Student: A methionine on a helix of the Peptidase M15C domain-containing protein lies where both chains of an antibody Fv meet it. What does this site want from a binder?

The target is: MKLSEKQIIFSKNIASLIVYADMIGIDLTFGDAFRSESQILLNFFGYKVVKGGLFGVKLVKHRKLSKTLKSLHAKRLAVDFNFFVNGELTYDKEKLLELGEFWEGLHPDNKWGGFWKFLDTPHFQMNN

The starting design is: VH: QVQLQQPGAEVVKPGASVRLSCKASGYTFTSYAINWVKQRPGQGLEWIGNIQPHKGKINHNEKFKSKATLTADTSSSTAYMQLSSLTSDDSAVYYCARKDLQNFDRDYWGQGTTLTVSS VL: DVQMTQSPASLSVSVGETVTITCRASENIKKLLAWYQQKQGKSPQLLVYATDMLAAGVPSRFSGSGSGTQYSLKINSLQSEDFGSYYCQHDSFRGWTFGSGTKLEIK

Predicted starting complex, target first:
């Protein structure tokens, strides 16, 4: 299957997820959808870019935000969400469990980060 | 068109086993759970269990855990339910059904298999 | 597991009347509640999903409502084709639970 064909399926599945979340009383806002290779490196090695230095920007040490250099965000096959239940922000796995099970039921390649050992409840992806 | 095809009737003897089939067409079989439902004559609907074909994940109603065994054959797009140690209480119509996760305003039901357990 | 208590078990009513069928869940089911109609000898037909959303082709005289543990199906201006059995259903990927049913008969 071509990457573009997977991206089309992923986009349609995200639409279904958004509608389903609304039906079960979970309001969503988007987090990251596409993530550049540079941002993946910064997240993995624990850096951020700030103003200053020789070229007007520099790298400074920051908290590591990722344990991987491979990200389906780079292929537009992953998206992060923020979740609100009764107006209250939540990333609690139990409150989001039905949403994650819905996602994985849509397609064999769909994975929700809430089922991972390294918990990532915002993260919805289609494996490549 | 999405269809779930079931045999119309099965007649079996007490103590035997039977395997009921539900052949799916018109969609990607591995993406959707198939649910099984029992209805005795003049009675309500009872959920037996479901199977997610791509994961092989099964959920059972506790009442039917030892009675019913759920399987799926992805190569033939067919879900199966085996009922064991049959008694007259197992005489019922058995439906297979699935939800549409892309068009929430509809779902799909087989026409049901009428199982008669007769000595 | 979730248990569904449906009432009444039967109703005898006339064409043109308004009826309400209720369903109580043993725990908060977060609006994951559907209603089905079943005519004798036929498969169940979806009427309402997600508490209050009408299924495809269902007339607007049907409406659902509720939240938490309490849910209702209302039929306004009952028509002759509405007689039959009605079931509520808790709808979860982990499993389904049906109410015991309501038989709607002509008075």
């Amino acid at each position: 299957m071509k990457l573009s064909e997977k991206q089309i399926i992923f986009s349609k599945n995200i639409a279904s997820l958004i509608v389903y979340a609304d039906m079960i009383g979970i309001d969503l806002t988007f987090g990251d959808a596409f993530r550049s290779e540079s941002q993946i490196l910064l997240n993995f090695f624990g850096y951020k870019v700030v103003k200053g230095g020789l070229f007007g920007v520099k790298l400074v040490k920051h908290r590591k935000l990722s344990k991987t250099l491979k990200s389906l965000h780079a292929k537009r096959l992953a998206v992060d969400f923020n979740f609100f239940v009764n107006g209250e922000l939540t990333y609690d796995k139990e409150k989001l469990l039905e949403l994650g099970e819905f996602w994985e039921g849509l397609h064999p390649d769909n994975k929700w980060g809430g089922f991972w050992k390294f918990l990532d409840t915002p993260h919805f992806q289609m494996n490549n | 068109q999405v269809q779930l095809q079931q045999p119309g009737a099965e007649v079996v003897k007490p103590g035997a086993s039977v395997r009921l089939s539900c052949k799916a067409s018109g969609y990607t079989f591995t993406s959707y759970a198939i649910n099984w439902v029992k209805q005795r004559p003049g009675q309500g609907l009872e959920w037996i269990g479901n199977i997610q074909p791509h994961k092989g994940k099964i959920n059972h109603n506790e009442k039917f855990k030892s009675k019913a065994t759920l399987t799926a054959d992805t190569s033939s797009s067919t879900a199966y339910m085996q009922l064991s140690s049959l008694t007259s209480d197992d005489s019922a119509v058995y439906y297979c059904a699935r939800k549409d996760l892309q068009n929430f305003d509809r779902d799909y039901w087989g026409q049901g298999t009428t199982l008669t357990v007769s000595s | 597991d979730v248990q569904m208590t449906q009432s009444p078990a039967s109703l005898s009513v006339s064409v043109g009347e308004t009826v309400t069928i209720t369903c109580r869940a043993s725990e908060n089911i977060k609006k994951l509640l559907a209603w089905y109609q079943q005519k004798q000898g036929k498969s169940p037909q979806l009427l309402v999903y997600a508490t209050d959303m009408l299924a495809a082709g269902v007339p607007s005289r049907f409406s659902g409502s509720g939240s938490g543990t309490q849910y209702s199906l209302k039929i306004n201006s009952l028509q002759s084709e509405d007689f039959g059995s009605y079931y509520c259903q808790h709808d979860s990927f982990r499993g389904w639970t049906f109410g015991s049913g309501t038989k709607l008969e002509i008075k």

Tutor: That is target M23, with numbering running sequentially along each chain, the antibody's included. All structures and binding changes here are computed, not measured in a laboratory.

Student: What happens with heavy-chain S31G and F104L plus light-chain F93W?

Tutor: S31 grazes target G105 through P108, F104 rests against target V19, Y20, M23 and F102, and F93 meets target E101 and makes a backbone hydrogen bond with E98. The variant is predicted to bind far worse, with no reliable pose. Shrinking F104 may leave that hydrophobic patch poorly covered.

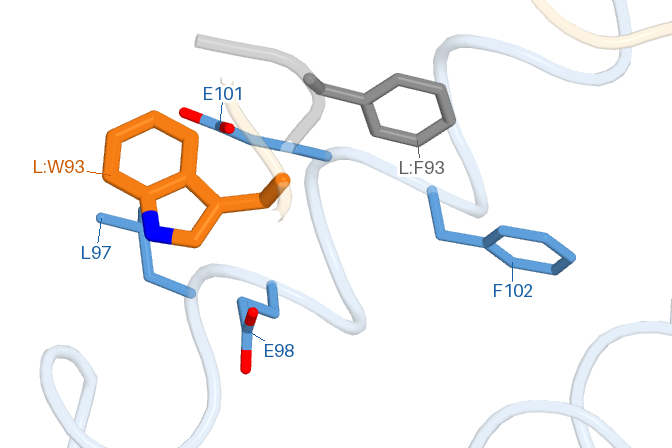
Light-chain F93W, old side chain gray and new orange, with target L97, E98, E101 and F102 in blue. Each close-up shows one of several predicted models, with close polar atoms joined by dashes; the discussion ignores those that don't recur across predictions.

Student: And heavy-chain H54E and Q102Y with light-chain A50S?

Tutor: H54 hydrogen-bonds to the target's E104 backbone and touches P108, Q102 skims target N13, S16 and L106, and A50 sits against target M23. Predicted binding is much worse, and the pose is uncertain. A glutamate near target E104 could be repelled.

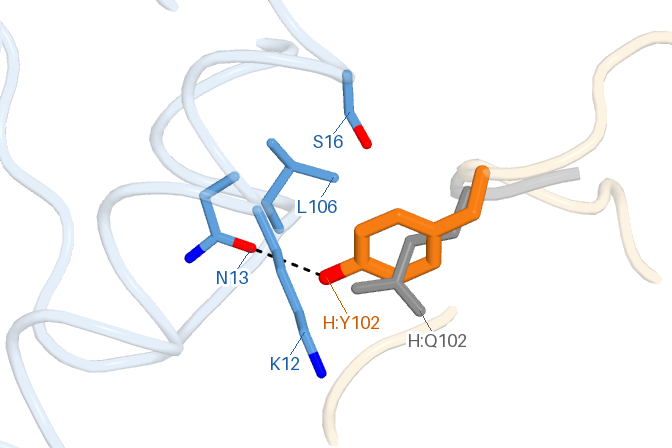
Heavy-chain Q102Y beside target K12, N13, S16 and L106.

Student: What about heavy-chain T30A and H54S with light-chain R94Q?

Tutor: Besides H54's bond to target E104, there are only faint contacts, T30 with target P108 and R94 with target L97. This is predicted to bind worse. S54 still touches target P108 but loses the hydrogen bond, perhaps for lack of reach, although heavy-chain K55 picks up one to that backbone.

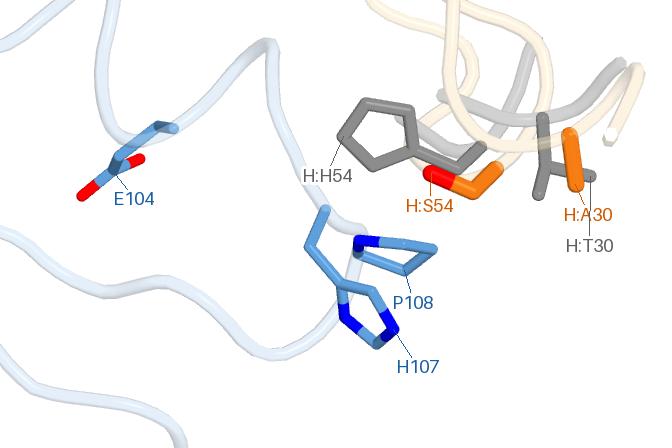
Heavy-chain H54S and T30A near target E104, H107 and P108.

Student: How do heavy-chain L101F and F104T fare with light-chain S92R?

Tutor: L101 lies against target F102 and L106, F104 covers the target's M23 patch, and S92 brushes target E98. The prediction is far worse binding, without a dependable pose. Small, polar threonine is probably a poor substitute for an aromatic ring here.

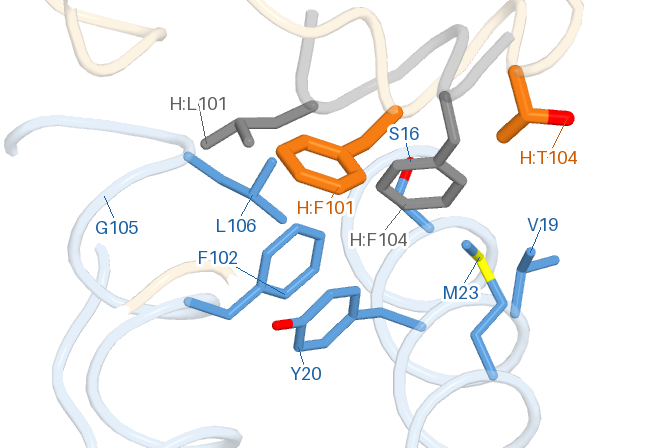
Heavy-chain L101F and F104T with target V19, Y20, M23, F102 and L106.

Student: What of heavy-chain S31P with light-chain L32I and D91A?

Tutor: S31 borders the target's P108 loop, L32 contacts target I24 and E98, and D91 just reaches that glutamate. Binding is expected to be much worse. No clear pose emerges, so the contacts cannot say why.

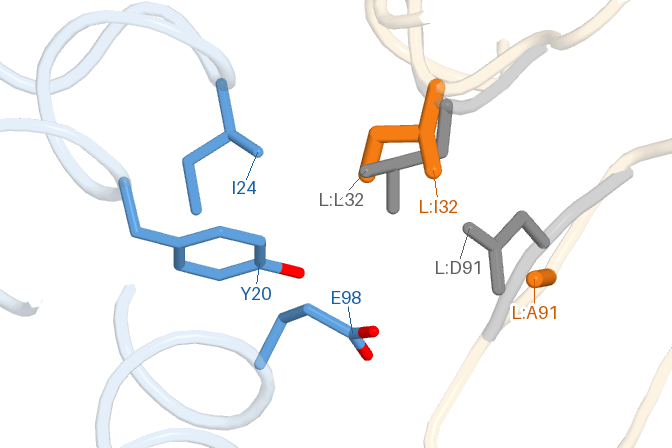
Light-chain L32I and D91A, overlaid on the earlier pose, with target Y20, I24 and E98.

Student: And heavy-chain Q102N with light-chain K30G and G95P?

Tutor: Q102 lightly touches target N13, S16 and L106, K30 grazes target I24, and G95 has no stable contact. This variant is predicted to bind far worse and cannot be placed reliably. Glycine and proline alter backbone flexibility, so the light-chain loops may change shape.

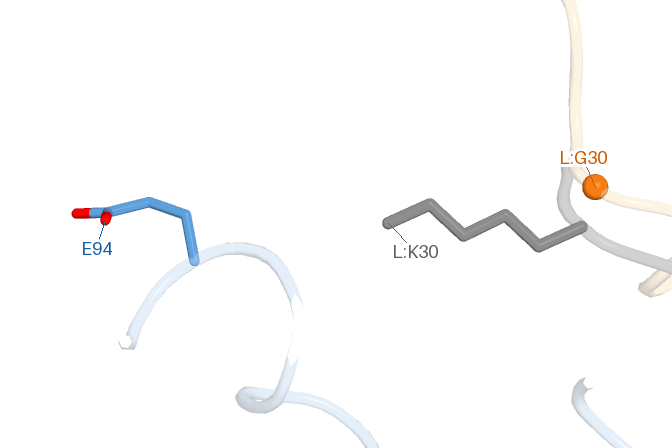
Light-chain K30G, overlaid on the earlier pose, with target E94.

Student: What do heavy-chain S31R and K57L do with light-chain L32E?

Tutor: S31 skims the target's P108 loop, K57 brushes target E101, and L32 leans on target I24 and E98. Modelled binding is far worse, with no settled pose. Removing a lysine and adding a glutamate plausibly suits the target's acidic helix badly.

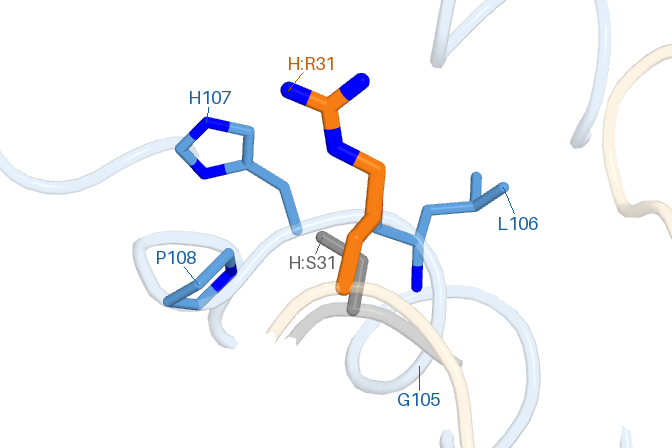
Heavy-chain S31R, overlaid on the earlier pose, with target G105 through P108.

Student: Suppose light-chain L32E comes with light-chain Y49W and A50V?

Tutor: Y49 and A50 both touch target M23, next to L32's contact with target I24. Again the variant is predicted to bind much worse, its placement unresolved. Larger side chains may crowd the methionine, and the new charge may be unwelcome.

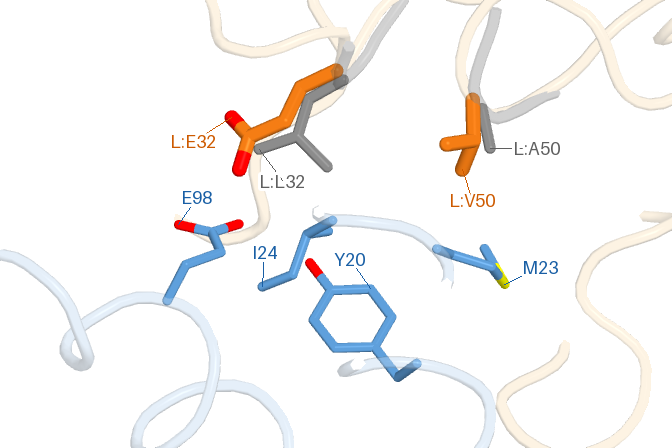
Light-chain L32E and A50V, overlaid on the earlier pose, with target Y20, M23, I24 and E98.

Student: How about heavy-chain Q52I and Q102H with light-chain G95S?

Tutor: Q52 and G95 make no lasting contact, and Q102 only skims target N13, S16 and L106. This is predicted to bind better, so all three edits enter the best design so far. H102 rests against target K12 and hydrogen-bonds to N13, I52 grazes target G105, and S95 stays out of contact. Light-chain K31 gains a salt bridge to target D22, while light-chain L32 trades target E98 for M23. The histidine may anchor the loop, though its effect is not isolated.

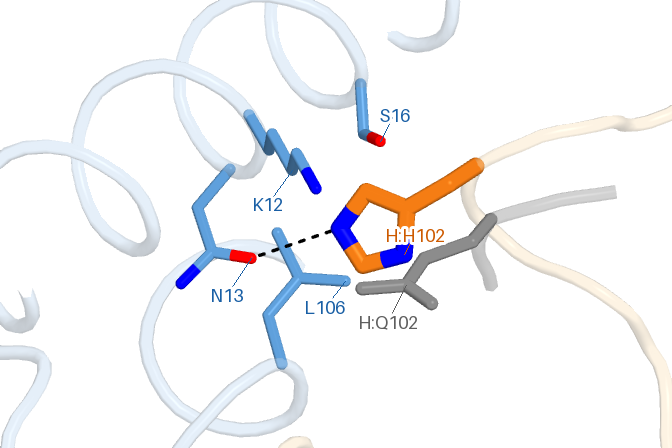
Heavy-chain Q102H beside target K12, N13, S16 and L106.

Student: From there, what about heavy-chain S31L with light-chain L32F and R94L?

Tutor: S31 brushes target L106 and P108, L32 contacts target M23 and I24, and R94 now forms a salt bridge with target E101. Predicted binding is far worse. Yet L31 meets target H107 and P108, F32 adds target Y20, and L94 lies along target E98 and E101. The salt bridge goes, but the contacts do not clearly explain so large a drop.

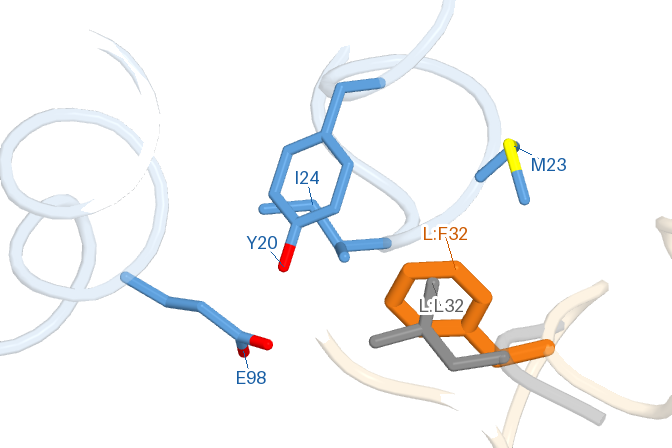
Light-chain L32F with target Y20, M23, I24 and E98.

Student: And heavy-chain F104L with light-chain Y49K and A50Y?

Tutor: All three original residues touch target M23, and F104 also reaches target S16 and V19. The variant is expected to bind much worse and has no trustworthy pose. Rebuilding so much around the methionine probably spoils its fit.

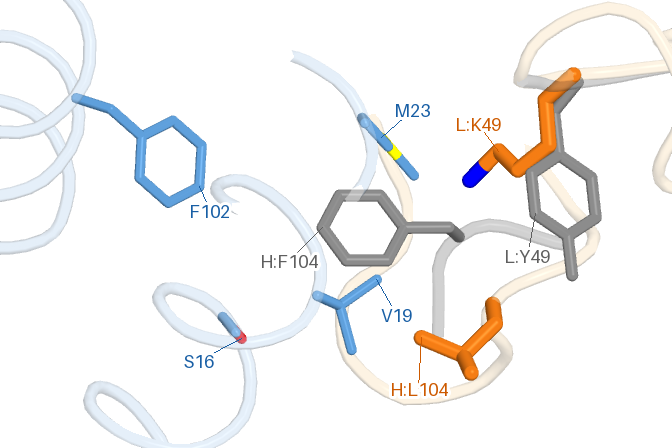
Heavy-chain F104L and light-chain Y49K, overlaid on the earlier pose, with target S16, V19, M23 and F102.

Student: What comes of heavy-chain S31N with light-chain L33F and T51I?

Tutor: S31 grazes target L106 and P108, while L33 and T51 have no consistent contact. The prediction is better binding, and these edits are carried forward. N31 lightly touches target G105 through P108, and the other two still make no steady contact. However, light-chain F93 gains a backbone hydrogen bond with target Y20, and light-chain R94 settles against target E98, suggesting an indirect adjustment of the loops.

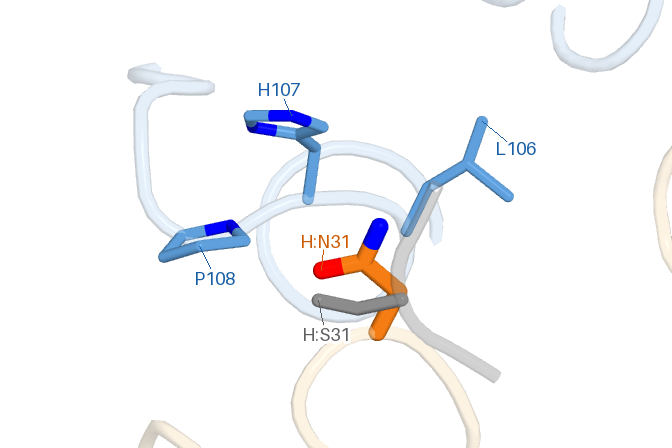
Heavy-chain S31N near target L106, H107 and P108.

Student: What about heavy-chain K57Y with light-chain Y49G and S92A?

Tutor: K57 pairs its charge with target E101, Y49 now only brushes target M23, and S92 skims target Y20 and E98. This is predicted to bind worse than the best design so far. Y57 and G49 lose touch with the target, whereas A92 keeps its faint contacts. The missing salt bridge is a plausible cost.

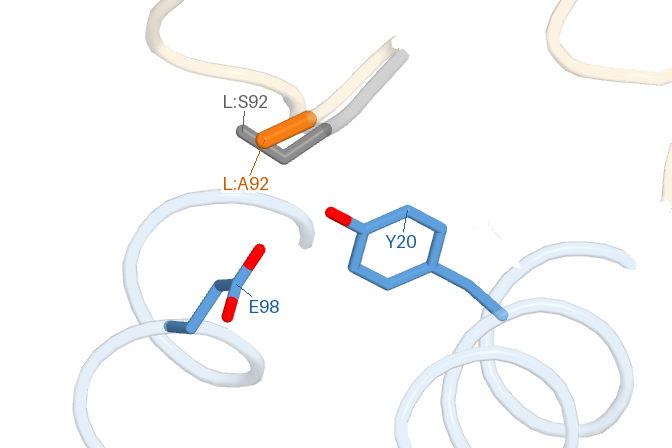
Light-chain S92A with target Y20 and E98.

Student: And heavy-chain F104L with light-chain S92V and F93L?

Tutor: F104 covers target S16, V19 and M23, S92 grazes target Y20 and E98, and F93 spans target Y20, E101, F102 and G105. Computed binding is worse. L104 retains only target M23, V92 brushes target E98, and L93 shifts its backbone bond from target Y20 to E98. Heavy-chain H54 also loses its hydrogen bond. Leucines seem to cover these surfaces less well than rings.

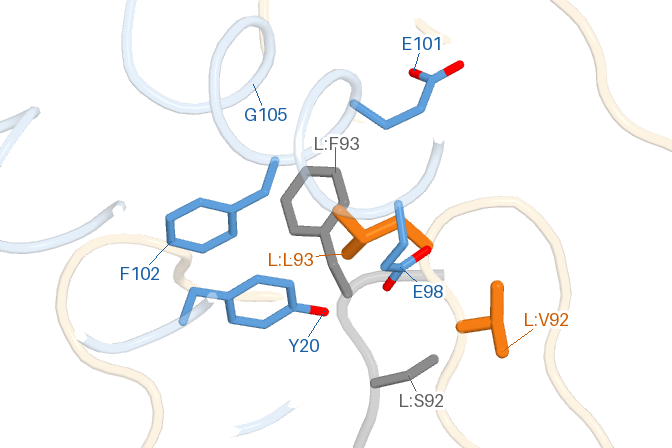
Light-chain F93L and S92V with target Y20, E98, E101, F102 and G105.

Student: How do light-chain K31G, L32F and S92D fare?

Tutor: K31 has the salt bridge to target D22 and a backbone-to-backbone bond with M23, L32 contacts target Y20, M23 and I24, and S92 lies near target E98. The variant is predicted to bind far worse, with no convincing pose. Glycine cannot keep the bridge, aspartate may repel target E98, and phenylalanine may be too bulky.

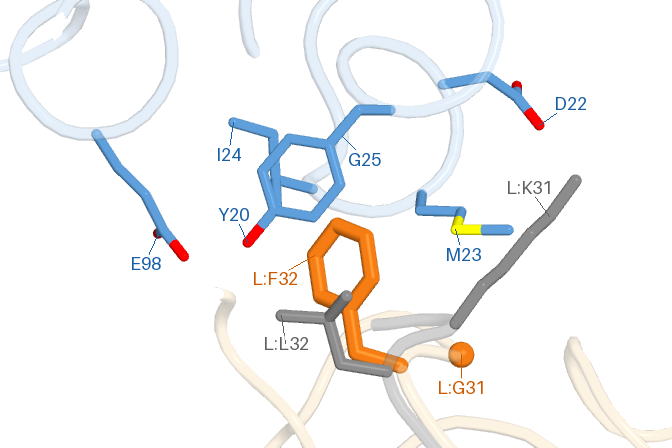
Light-chain L32F and K31G, overlaid on the earlier pose, with target Y20, D22, M23 and I24.

Student: What of heavy-chain K55S and F104L with light-chain F93Y?

Tutor: K55 forms a salt bridge with target E104, F104 covers target S16, V19 and M23, and F93 stretches from target Y20 to G105. Binding is modelled as worse. S55 loses contact, L104 merely grazes target V19 and M23, and Y93 keeps its partners except target G105. The lost bridge and thinner hydrophobic packing could both contribute.

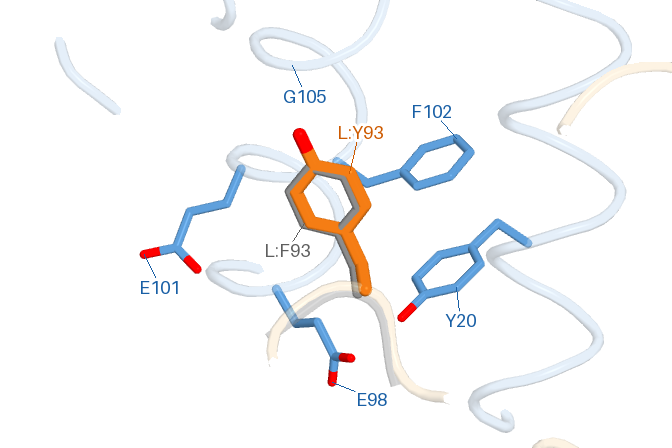
Light-chain F93Y with target Y20, E98, E101, F102 and G105.

Student: And heavy-chain Y32H and L101Y with light-chain R94L?

Tutor: Y32 has no stable contact. L101 touches target F102 and L106 and makes a backbone hydrogen bond with S16, while R94 meets target E98 and bridges to E101. This variant is predicted to bind better, and its edits are kept. H32 stays out of contact, Y101 keeps the bond and lies against target Y20 and F102, and L94 rests on target E98 and E101. Light-chain S92 gains a hydrogen bond to target E98. Aromatic packing may help, and the arginine's salt bridge appears dispensable here.

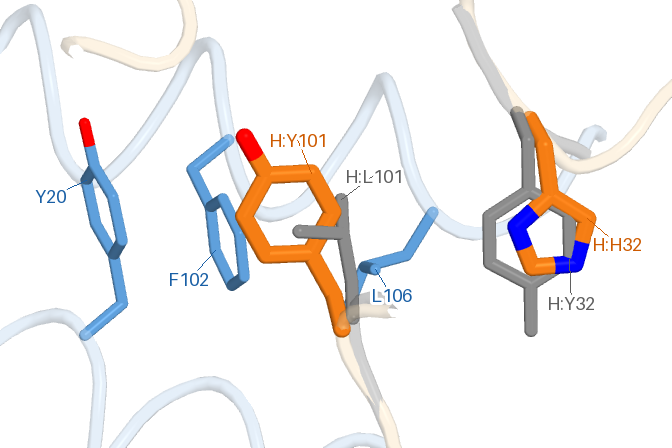
Heavy-chain L101Y and Y32H with target Y20, F102 and L106.

Student: Which design is best overall?

Tutor: That one, which is predicted to bind far better than the start. It carries heavy-chain S31N, Y32H, Q52I, L101Y and Q102H, and light-chain L33F, T51I, R94L and G95S.

Its sequence is: VH: QVQLQQPGAEVVKPGASVRLSCKASGYTFTNHAINWVKQRPGQGLEWIGNIIPHKGKINHNEKFKSKATLTADTSSSTAYMQLSSLTSDDSAVYYCARKDYHNFDRDYWGQGTTLTVSS VL: DVQMTQSPASLSVSVGETVTITCRASENIKKLFAWYQQKQGKSPQLLVYAIDMLAAGVPSRFSGSGSGTQYSLKINSLQSEDFGSYYCQHDSFLSWTFGSGTKLEIK

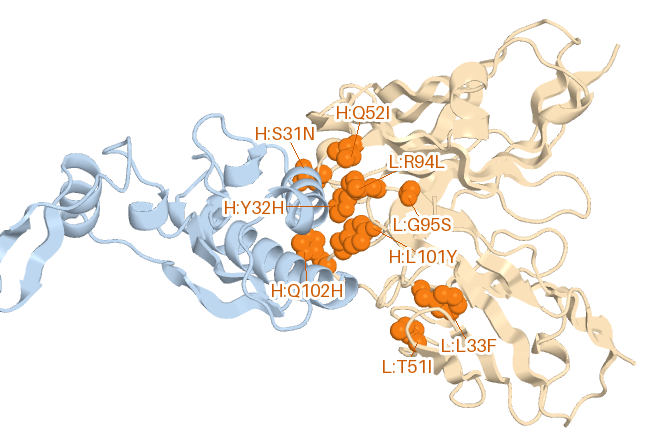
The final complex, target pale blue and binder pale orange, with side chains that differ from the start as orange spheres.

Student: So what does this target want?

Tutor: The predictions favor hydrophobic cover over target V19, Y20, M23, I24 and F102, supplied by aromatic heavy-chain Y101 and F104, aromatic light-chain F93 and aliphatic light-chain L32. Around that patch, they favor lysines facing acids: heavy-chain K55 and K57 at target E104 and E101, and light-chain K31 at target D22. Histidines hydrogen-bond at the edges, heavy-chain H54 to the target's E104 backbone and heavy-chain H102 to target N13 and S16.

The edits come in groups, so individual blame is uncertain. Still, every variant replacing heavy-chain F104 or H54, or light-chain L32, A50 or F93, is predicted to bind worse. The predictions argue against shrinking those rings, crowding target M23, removing those three lysines, or placing negative charge beside the target's glutamates.